# Designing a minibinder against acyl-coenzyme A thioesterase 13

A phenylalanine projects from a helix of acyl-coenzyme A thioesterase 13, offering a binder an aromatic ring to surround. Nearby lie a nonpolar patch and another helix bearing acidic residues and a histidine. Every structure and outcome described here comes from prediction, and none has been measured.

Target sequence: MEMEKAREALMVEEEASELVSRLDVRPHRAGRDASFYEGFALRGIRVDHIQPGLLTCSFKVPPRLTDSSGNLSPGAIANLVDEVGSAALHADGHHMKVSVDMSISYMSTAKVEDELEIISRVLGHKGGYSGTYVLLSNKTTGQIVAEGRHSLFGKLKSKI

Starting minibinder, 76 residues: MKQLLRVELPNGEILQVFEDGDNIIIRLSTKSGKILDELFFSKEDYSEEIEEIKNLGPGDALLFYVSMQKYKGVSR

Modelled complex:
């Protein structure tokens, strides 16, 4: 309960902040640490299930991530593929890798307030390469919104 | 430093969040205590955010760390 209420409060604050920021010029100084909550662009996301190589999330589409038509932007979708896929890979013990390629198919639109199910899974590893798959679906309708394949390369798996 | 969160991630690594003066520190380490990564963020008014951080489960904490790490990499 407390986490959900805190997340909802953060989403409301972000919406208000986004509206105000269209009217303001905010200074950003090189070498300073980023703002703690401005850095979490996907806030409002909730992890429903996690295990090595598999992550399931819920995400209600906030206005700050939509385009002028009210559709979840392709950039936000790419961000979800990147971050949610990377989290599944990290849970599988394979982290600190860089993206080599990403392929995203945009199948339908998602509107403000739509609730998405986001499922990511590690497809496998070969040497320094890892593959992930992320699927975004509308929770209410079951329609596939987008899917992404994401390949990463990096150092050998840490034995840490 | 004041610890706000300590969770064991699914892969056995430890994720911690600390408050240290005007900074929030996110630290990833092995179970044996070897530091793998540290992220530093300036804090603002975050009394409500502290309560959120203190209550993150392992999955939410991991996604939070991944998001903040990628944000830090983009803004470099």
């Amino acid at each position: 309960m407390e986490m959900e209420k805190a997340r909802e409060a953060l989403m409301v604050e972000e919406e208000a902040s986004e509206l105000v920021s269209r009217l303001d010029v905010r200074p950003h100084r090189a070498g300073r640490d980023a703002s703690f909550y401005e850095g979490f662009a996907l806030r409002g996301i909730r992890v429903d299930h996690i295990q090595p190589g598999l992550l399931t999330c819920s995400f209600k589409v906030p206005p700050r991530l939509t385009d002028s038509s009210g559709n979840l932007s392709p950039g936000a979708i790419a961000n979800l593929v990147d971050e949610v896929g990377s989290a599944a890979l990290h849970a599988d013990g394979h982290h600190m890798k860089v993206s080599v390629d990403m392929s995203i198919s945009y199948m339908s639109t998602a509107k403000v307030e739509d609730e998405l199910e986001i499922i990511s899974r590690v497809l496998g590893h070969k040497g320094g390469y890892s593959g992930t798959y992320v699927l975004l679906s509308n929770k209410t309708t079951g329609q596939i919104v987008a899917e992404g394949r994401h390949s990463l390369f990096g150092k050998l798996k840490s034995k840490i | 430093m004041k610890q706000l969160l300590r969770v064991e991630l699914p892969n056995g690594e430890i994720l911690q969040v600390f408050e240290d003066g005007d900074n929030i520190i996110i630290r990833l380490s092995t179970k044996s205590g070897k530091i793998l990564d540290e992220l530093f963020f300036s804090k603002e008014d975050y009394s409500e955010e502290i309560e959120e951080i203190k209550n993150l489960g392992p999955g939410d904490a991991l996604l939070f760390y991944v998001s903040m790490q990628k944000y830090k990499g983009v803004s470099r």

The binder lays its second helix across this site, with its first helix, strands and loops at the margins. Each design mutates the current lead, the best binder so far, and its mutations carry forward only if it ranks better.

## The second helix and the strands beside it

The first design changes phenylalanine 41 to tyrosine and aspartate 60 to methionine, and ranks far worse. In the starting binder, Phe41 on strand 4 rests against target Ala34 and Phe36, while Asp60 on helix 2 hydrogen-bonds to the backbone of target Val47. Methionine cannot replace that carboxylate, but the variant has no reliable pose in which to check this explanation.

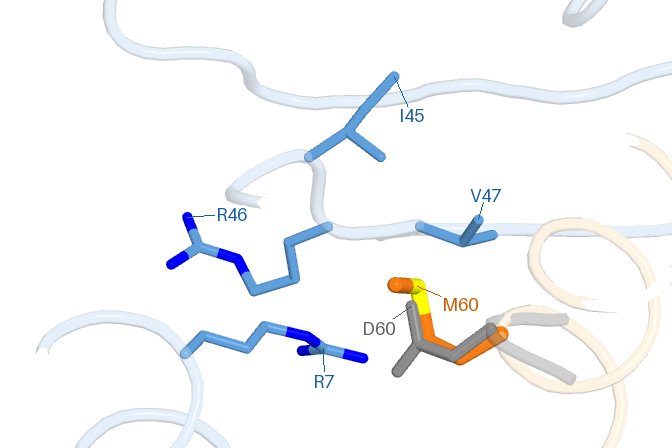
Aspartate 60 (gray) to methionine (orange), overlaid on the earlier pose, with target Arg7, Ile45, Arg46 and Val47 in blue. Dashes in these pictures mark polar contacts in a single prediction; the description keeps to bonds found in a majority of the models.

Serine 42 to tyrosine, with aspartate 60 to phenylalanine, is expected to reduce affinity greatly. Binder Ser42 pairs backbone to backbone with target Ala34, a bond that needs no particular side chain. No dependable complex emerges, so crowding by either ring and loss of the Asp60 hydrogen bond are only possibilities.

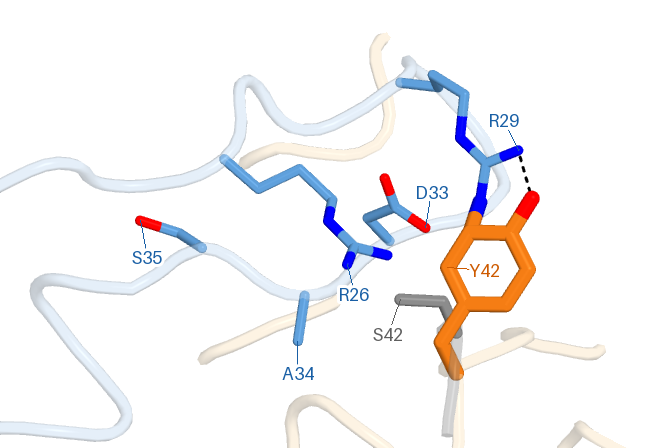
Serine 42 to tyrosine, near target Asp33, Ala34 and Ser35.

Changing leucine 36 to phenylalanine and leucine 63 to arginine ranks far worse. Binder Leu36 only grazes the target, whereas Leu63 sits among target Ile45, Val47 and Val84. The new contacts are uncertain, but burying a charge among nonpolar side chains is usually costly, making arginine the likelier cause.

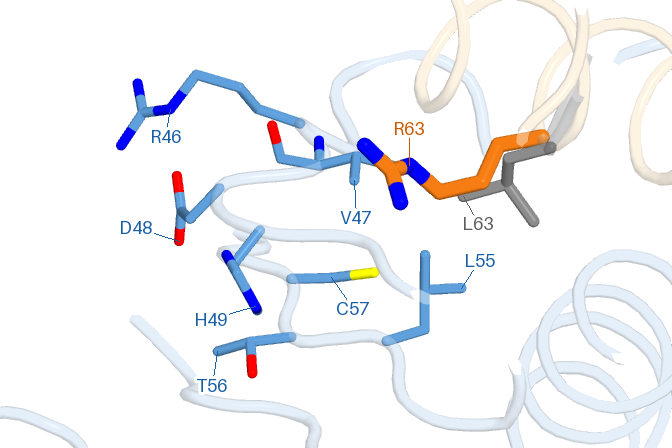
Leucine 63 to arginine, overlaid on the earlier pose beside target Val47, Leu55 and Cys57.

Next come leucine 28 to phenylalanine and lysine 70 to tyrosine. The design ranks far worse and cannot be placed with confidence. Binder Leu28, on strand 3, brushes target His90. Binder Lys70 forms a salt bridge with target Asp82 and a hydrogen bond with Ser86, and a neutral ring is probably a poor substitute on this acidic surface.

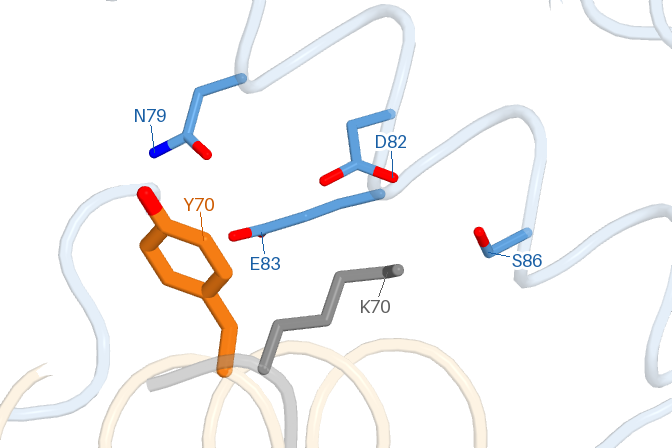
Lysine 70 to tyrosine, overlaid on the earlier pose beside target Asp82, Glu83 and Ser86.

Proline 10 to tyrosine, together with valine 66 to isoleucine, also ranks far worse. The binder's loop proline touches target Ile50, and its Val66 lies against target Glu83, Ser86 and Ala87. The loop may need proline's rigidity, or the facing helices may lack room for isoleucine; without a trustworthy pose, neither idea is established.

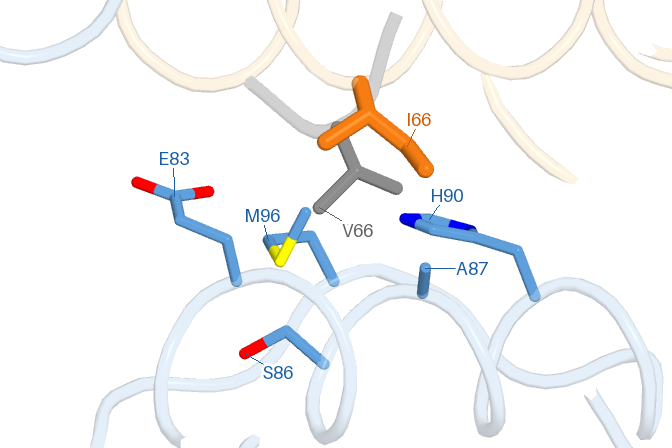
Valine 66 to isoleucine, among target Glu83, Ser86, Ala87 and His90.

With phenylalanine 41 to glutamine and glutamate 44 to glycine, the design ranks worse. Binder Gln41 still reaches target Ala34 but no longer Phe36, while position 44 has no stable contact before or after. The binder shifts, gaining bonds to target Arg26 and Arg32 but losing the one from its Ser67 to target Glu83. Lost aromatic packing plausibly contributes, as may a looser loop.

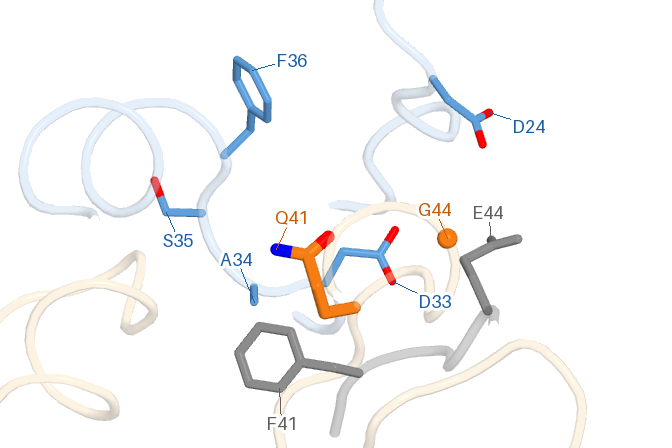
Phenylalanine 41 to glutamine and glutamate 44 to glycine, near target Ala34, Ser35 and Phe36.

Leucine 28 to glutamine plus lysine 70 to glutamate is expected to reduce affinity sharply. The binding geometry is unresolved, but the lead's pose would put a negative charge against target Asp82 and Glu83, where lysine supplies a positive one. Repulsion is a reasonable inference, although a polar residue at 28 could also unsettle the binder's sheet.

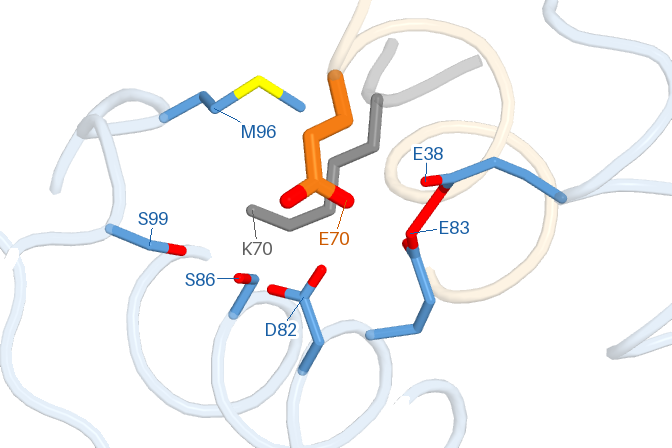
Lysine 70 to glutamate, with target Asp82, Glu83 and Ser86.

A design carrying leucine 62 to tyrosine and methionine 68 to tyrosine ranks far worse. In the current lead, Leu62 meets target Ala87, His90 and Ala91, and Met68 meets target Phe36, Gly39 and Phe40. Alanine and glycine let a helix approach closely, so rigid rings may not fit, though there is no credible pose to show a clash.

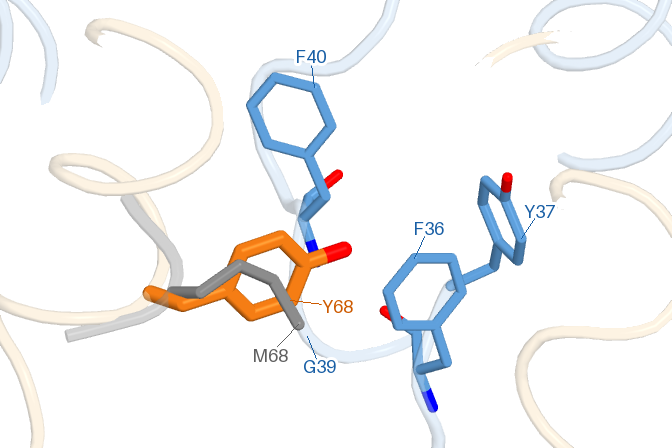
Methionine 68 to tyrosine, overlaid on the earlier pose beside target Phe36, Gly39 and Phe40.

## Along the second helix to the tail

Aspartate 60 to glutamate, paired with glutamine 69 to arginine, ranks better. Binder Glu60 keeps the bond to the backbone of target Val47, and its longer chain now lies against Arg46 and Val47. Binder Arg69 reaches target Met96, where glutamine had no lasting partner. The binder's Leu63 adds target Leu55 and Ala87, although its Lys72 loses a salt bridge to target Asp33. Either mutation may supply the gain, and both enter the current lead.

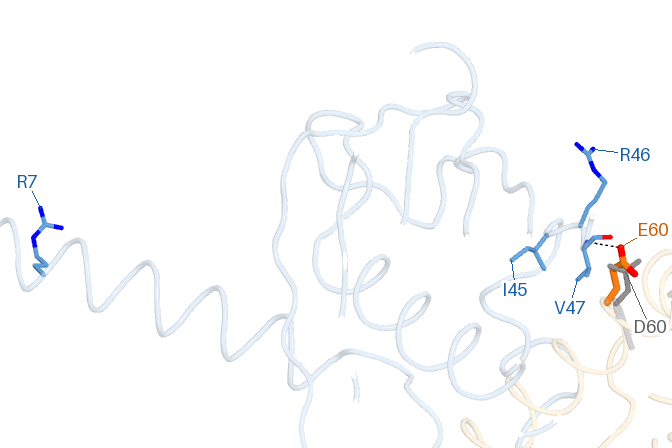
Aspartate 60 to glutamate, beside target Ile45, Arg46 and Val47.

Tyrosine 71 to leucine and arginine 76 to isoleucine are together expected to enhance affinity. In the current lead, Tyr71 touches target His28, Ala34 and Gly39 and hydrogen-bonds to Glu38; leucine retains only Gly39. However, the binder settles differently, with its Ile76 newly on target Val98 and its Glu52 and Phe64 on target Tyr37. The new seating may outweigh the lost contacts. Both mutations carry forward.

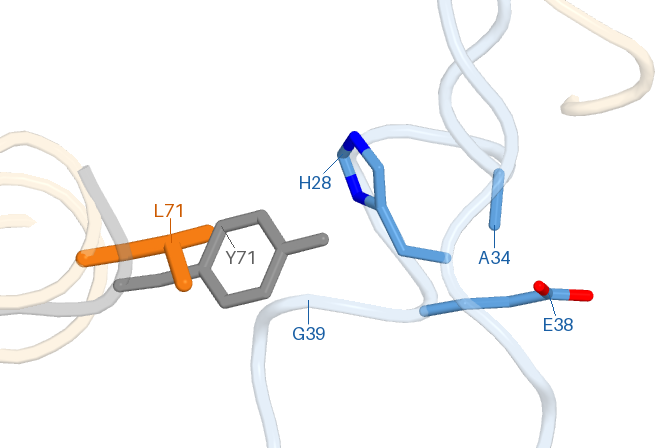
Tyrosine 71 to leucine, with target His28, Ala34, Glu38 and Gly39.

Combining phenylalanine 41 to tyrosine with serine 67 to threonine ranks worse. Local contacts hardly explain it: binder Tyr41 still meets target Phe36, and Thr67 keeps serine's contact with target Phe40 and bond to Glu83. Elsewhere, binder Ile53 and Phe64 lose target Tyr37, suggesting that the added bulk disturbs neighboring packing.

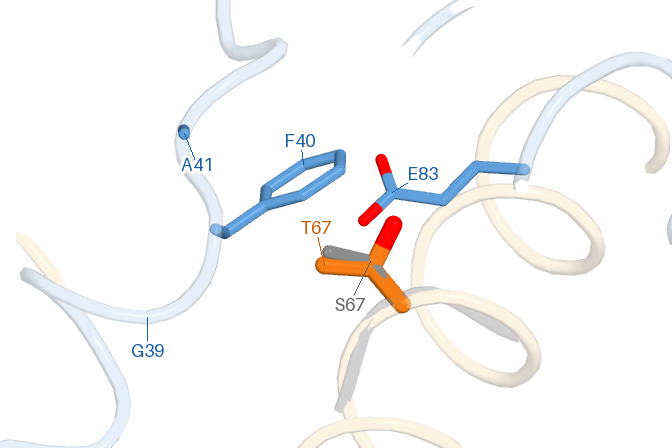
Serine 67 to threonine, beside target Phe40 and Glu83.

Glycine 59 to glutamine, with tyrosine 65 to proline, ranks far worse. Both original residues belong to helix 2 and only skim the target, and the variant finds no convincing placement. Proline removes a backbone hydrogen bond within a helix, so damage to the binder's own structure is plausible, though the glycine may matter too.

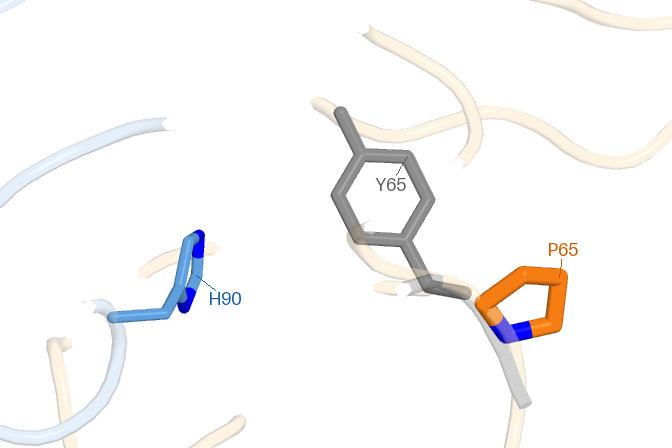
Tyrosine 65 to proline, overlaid on the earlier pose beside target His90.

## Around the target's aromatic helix

Mutating glutamate 52 to proline and serine 75 to methionine is expected to reduce affinity. Glu52, on the binder's first helix, leans on target Tyr37 and hydrogen-bonds to it. Proline does neither and may distort the helix; binder Phe64 also leaves that tyrosine. Position 75 stays at the fringe of target Val98 with either side chain.

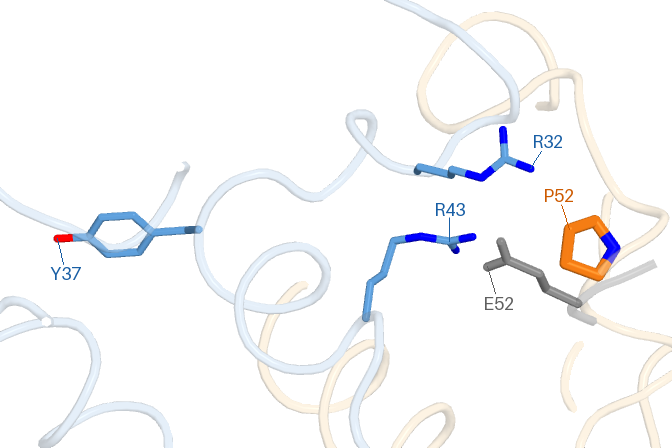
Glutamate 52 to proline, with target Arg32, Tyr37 and Arg43.

The design with serine 42 to arginine and leucine 56 to methionine ranks better. Binder position 42 makes only glancing contact before and after, but Met56 reaches from its loop to target Tyr37, which leucine does not. Flexible, sulfur-containing methionine suits an aromatic face and may explain the gain. Binder Pro10 also adds target Gln51 and Pro52, while the tail releases target Met96 and Val98. Both mutations join the current lead.

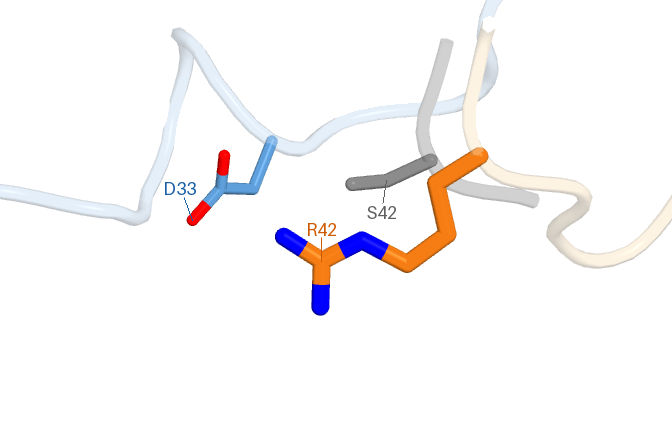
Serine 42 to arginine, near target Asp33.

Glutamate 49 to aspartate and methionine 68 to glutamine give a design that ranks far worse. Binder position 49 trades target Tyr37 for a salt bridge with Arg43. Position 68 leaves target Phe36 and Phe40 for Ala34 and the backbone of Ser35. The pose moves, taking binder Ile24 and Phe41 off target Phe36. The new polar bonds apparently cannot repay the lost aromatic packing.

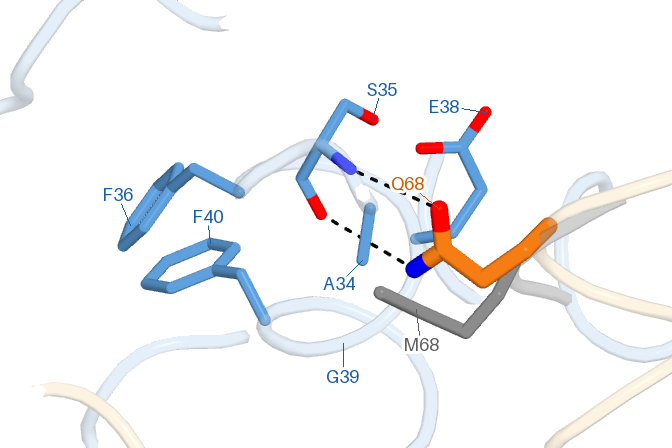
Methionine 68 to glutamine, with target Ala34, Ser35, Phe36 and Phe40.

Glutamate 44 to tyrosine, alongside lysine 70 to isoleucine, is expected to reduce affinity greatly. In the current lead, Glu44 touches target Ser35 and Lys70 still pairs with target Asp82. The variant's pose is indeterminate, as with the other replacements of Lys70. That pattern suggests a need for its charge, although a second mutation accompanies it each time.

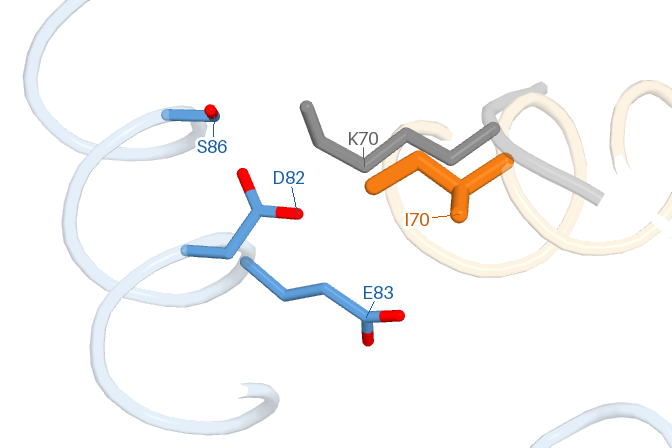
Lysine 70 to isoleucine, overlaid on the earlier pose beside target Asp82, Glu83 and Ser86.

Isoleucine 24 to valine with glutamate 44 to glutamine leaves the ranking essentially unchanged. Valine on the binder's strand 3 still contacts target Phe36, while Gln44 eases away from target Ser35. These conservative mutations seem tolerated, but neither is kept.

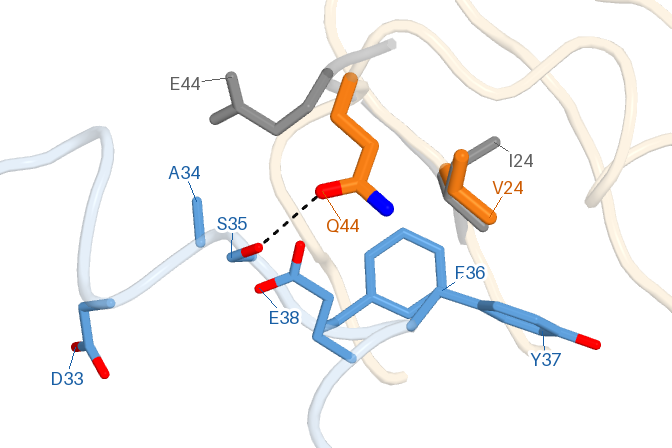
Isoleucine 24 to valine and glutamate 44 to glutamine, near target Ser35, Phe36 and Tyr37.

## The target's histidines and C-terminal edge

With lysine 34 to valine and isoleucine 76 to leucine, the design ranks about the same. Binder position 34 loses target Ile160, Leu76 comes just within reach of target Val98 and Lys155, and binder Val74 regains target Met96. These peripheral changes may be minor or may cancel, and the current lead stands.

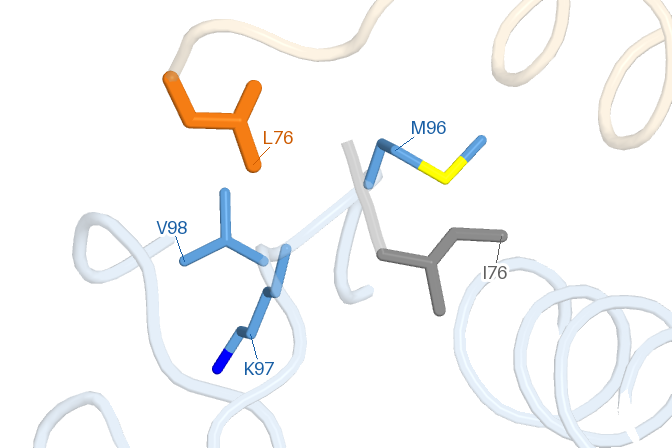
Isoleucine 76 to leucine, with the earlier binder overlaid on the new pose beside target Met96, Lys97 and Val98.

Glutamate 13 to serine, combined with lysine 34 to tyrosine, ranks worse. Glu13 on the binder's strand 2 hydrogen-bonds to target His90 and His95, whereas serine merely brushes target Ile160. New salt bridges to target Arg43 do not compensate. Binder Tyr34 loses lysine's contact with Ile160, but so does valine in the previous design without a net penalty, which points toward the missing histidine bonds.

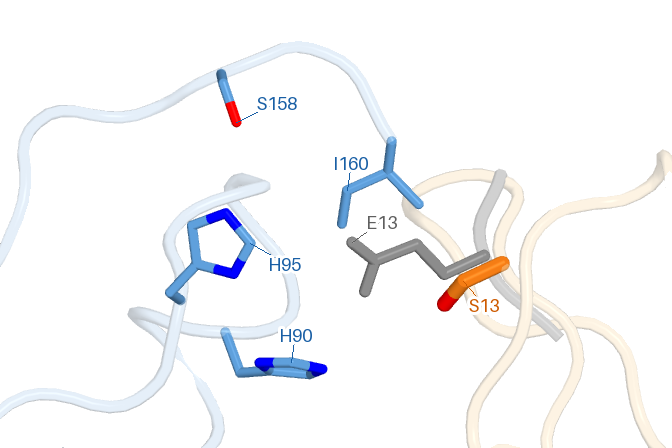
Glutamate 13 to serine, with target His90, His95 and Ile160.

## The interface as a whole

The best design ranks far better than the start. It carries serine 42 to arginine, leucine 56 to methionine, aspartate 60 to glutamate, glutamine 69 to arginine, tyrosine 71 to leucine and arginine 76 to isoleucine. These arrive in pairs, so their individual contributions are unknown.

Final sequence: MKQLLRVELPNGEILQVFEDGDNIIIRLSTKSGKILDELFFRKEDYSEEIEEIKNMGPGEALLFYVSMRKLKGVSI

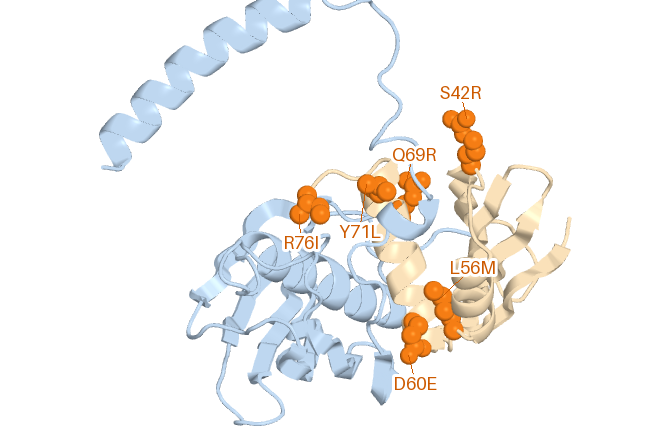
The final complex, with the target pale blue, the binder pale orange and side chains that differ from the start as orange spheres.

The predictions favor a nonpolar cover over target Phe36, Tyr37 and Phe40. The binder supplies it through Phe41, Ile53, Met56, Phe64 and Met68, with isoleucine or valine at 24 and its Glu49 and Glu52 against the tyrosine. Along helix 2, they favor leucines at 62 and 63 for the target's aliphatic surface, and compact valine and serine at 66 and 67.

The favored polar residues have specific partners: binder Lys70 for target Asp82 and Ser86, binder Glu60 for the backbone of target Val47, and binder Glu13 for target His90 and His95. Binder positions 34, 44 and 76 appear to tolerate some variation. The predictions argue against proline in either helix, a charge at 63, extra bulk on the closely fitted face of helix 2, loss of the positive charge at 70, and trading contact with the target's aromatic rings for polar bonds at the rim.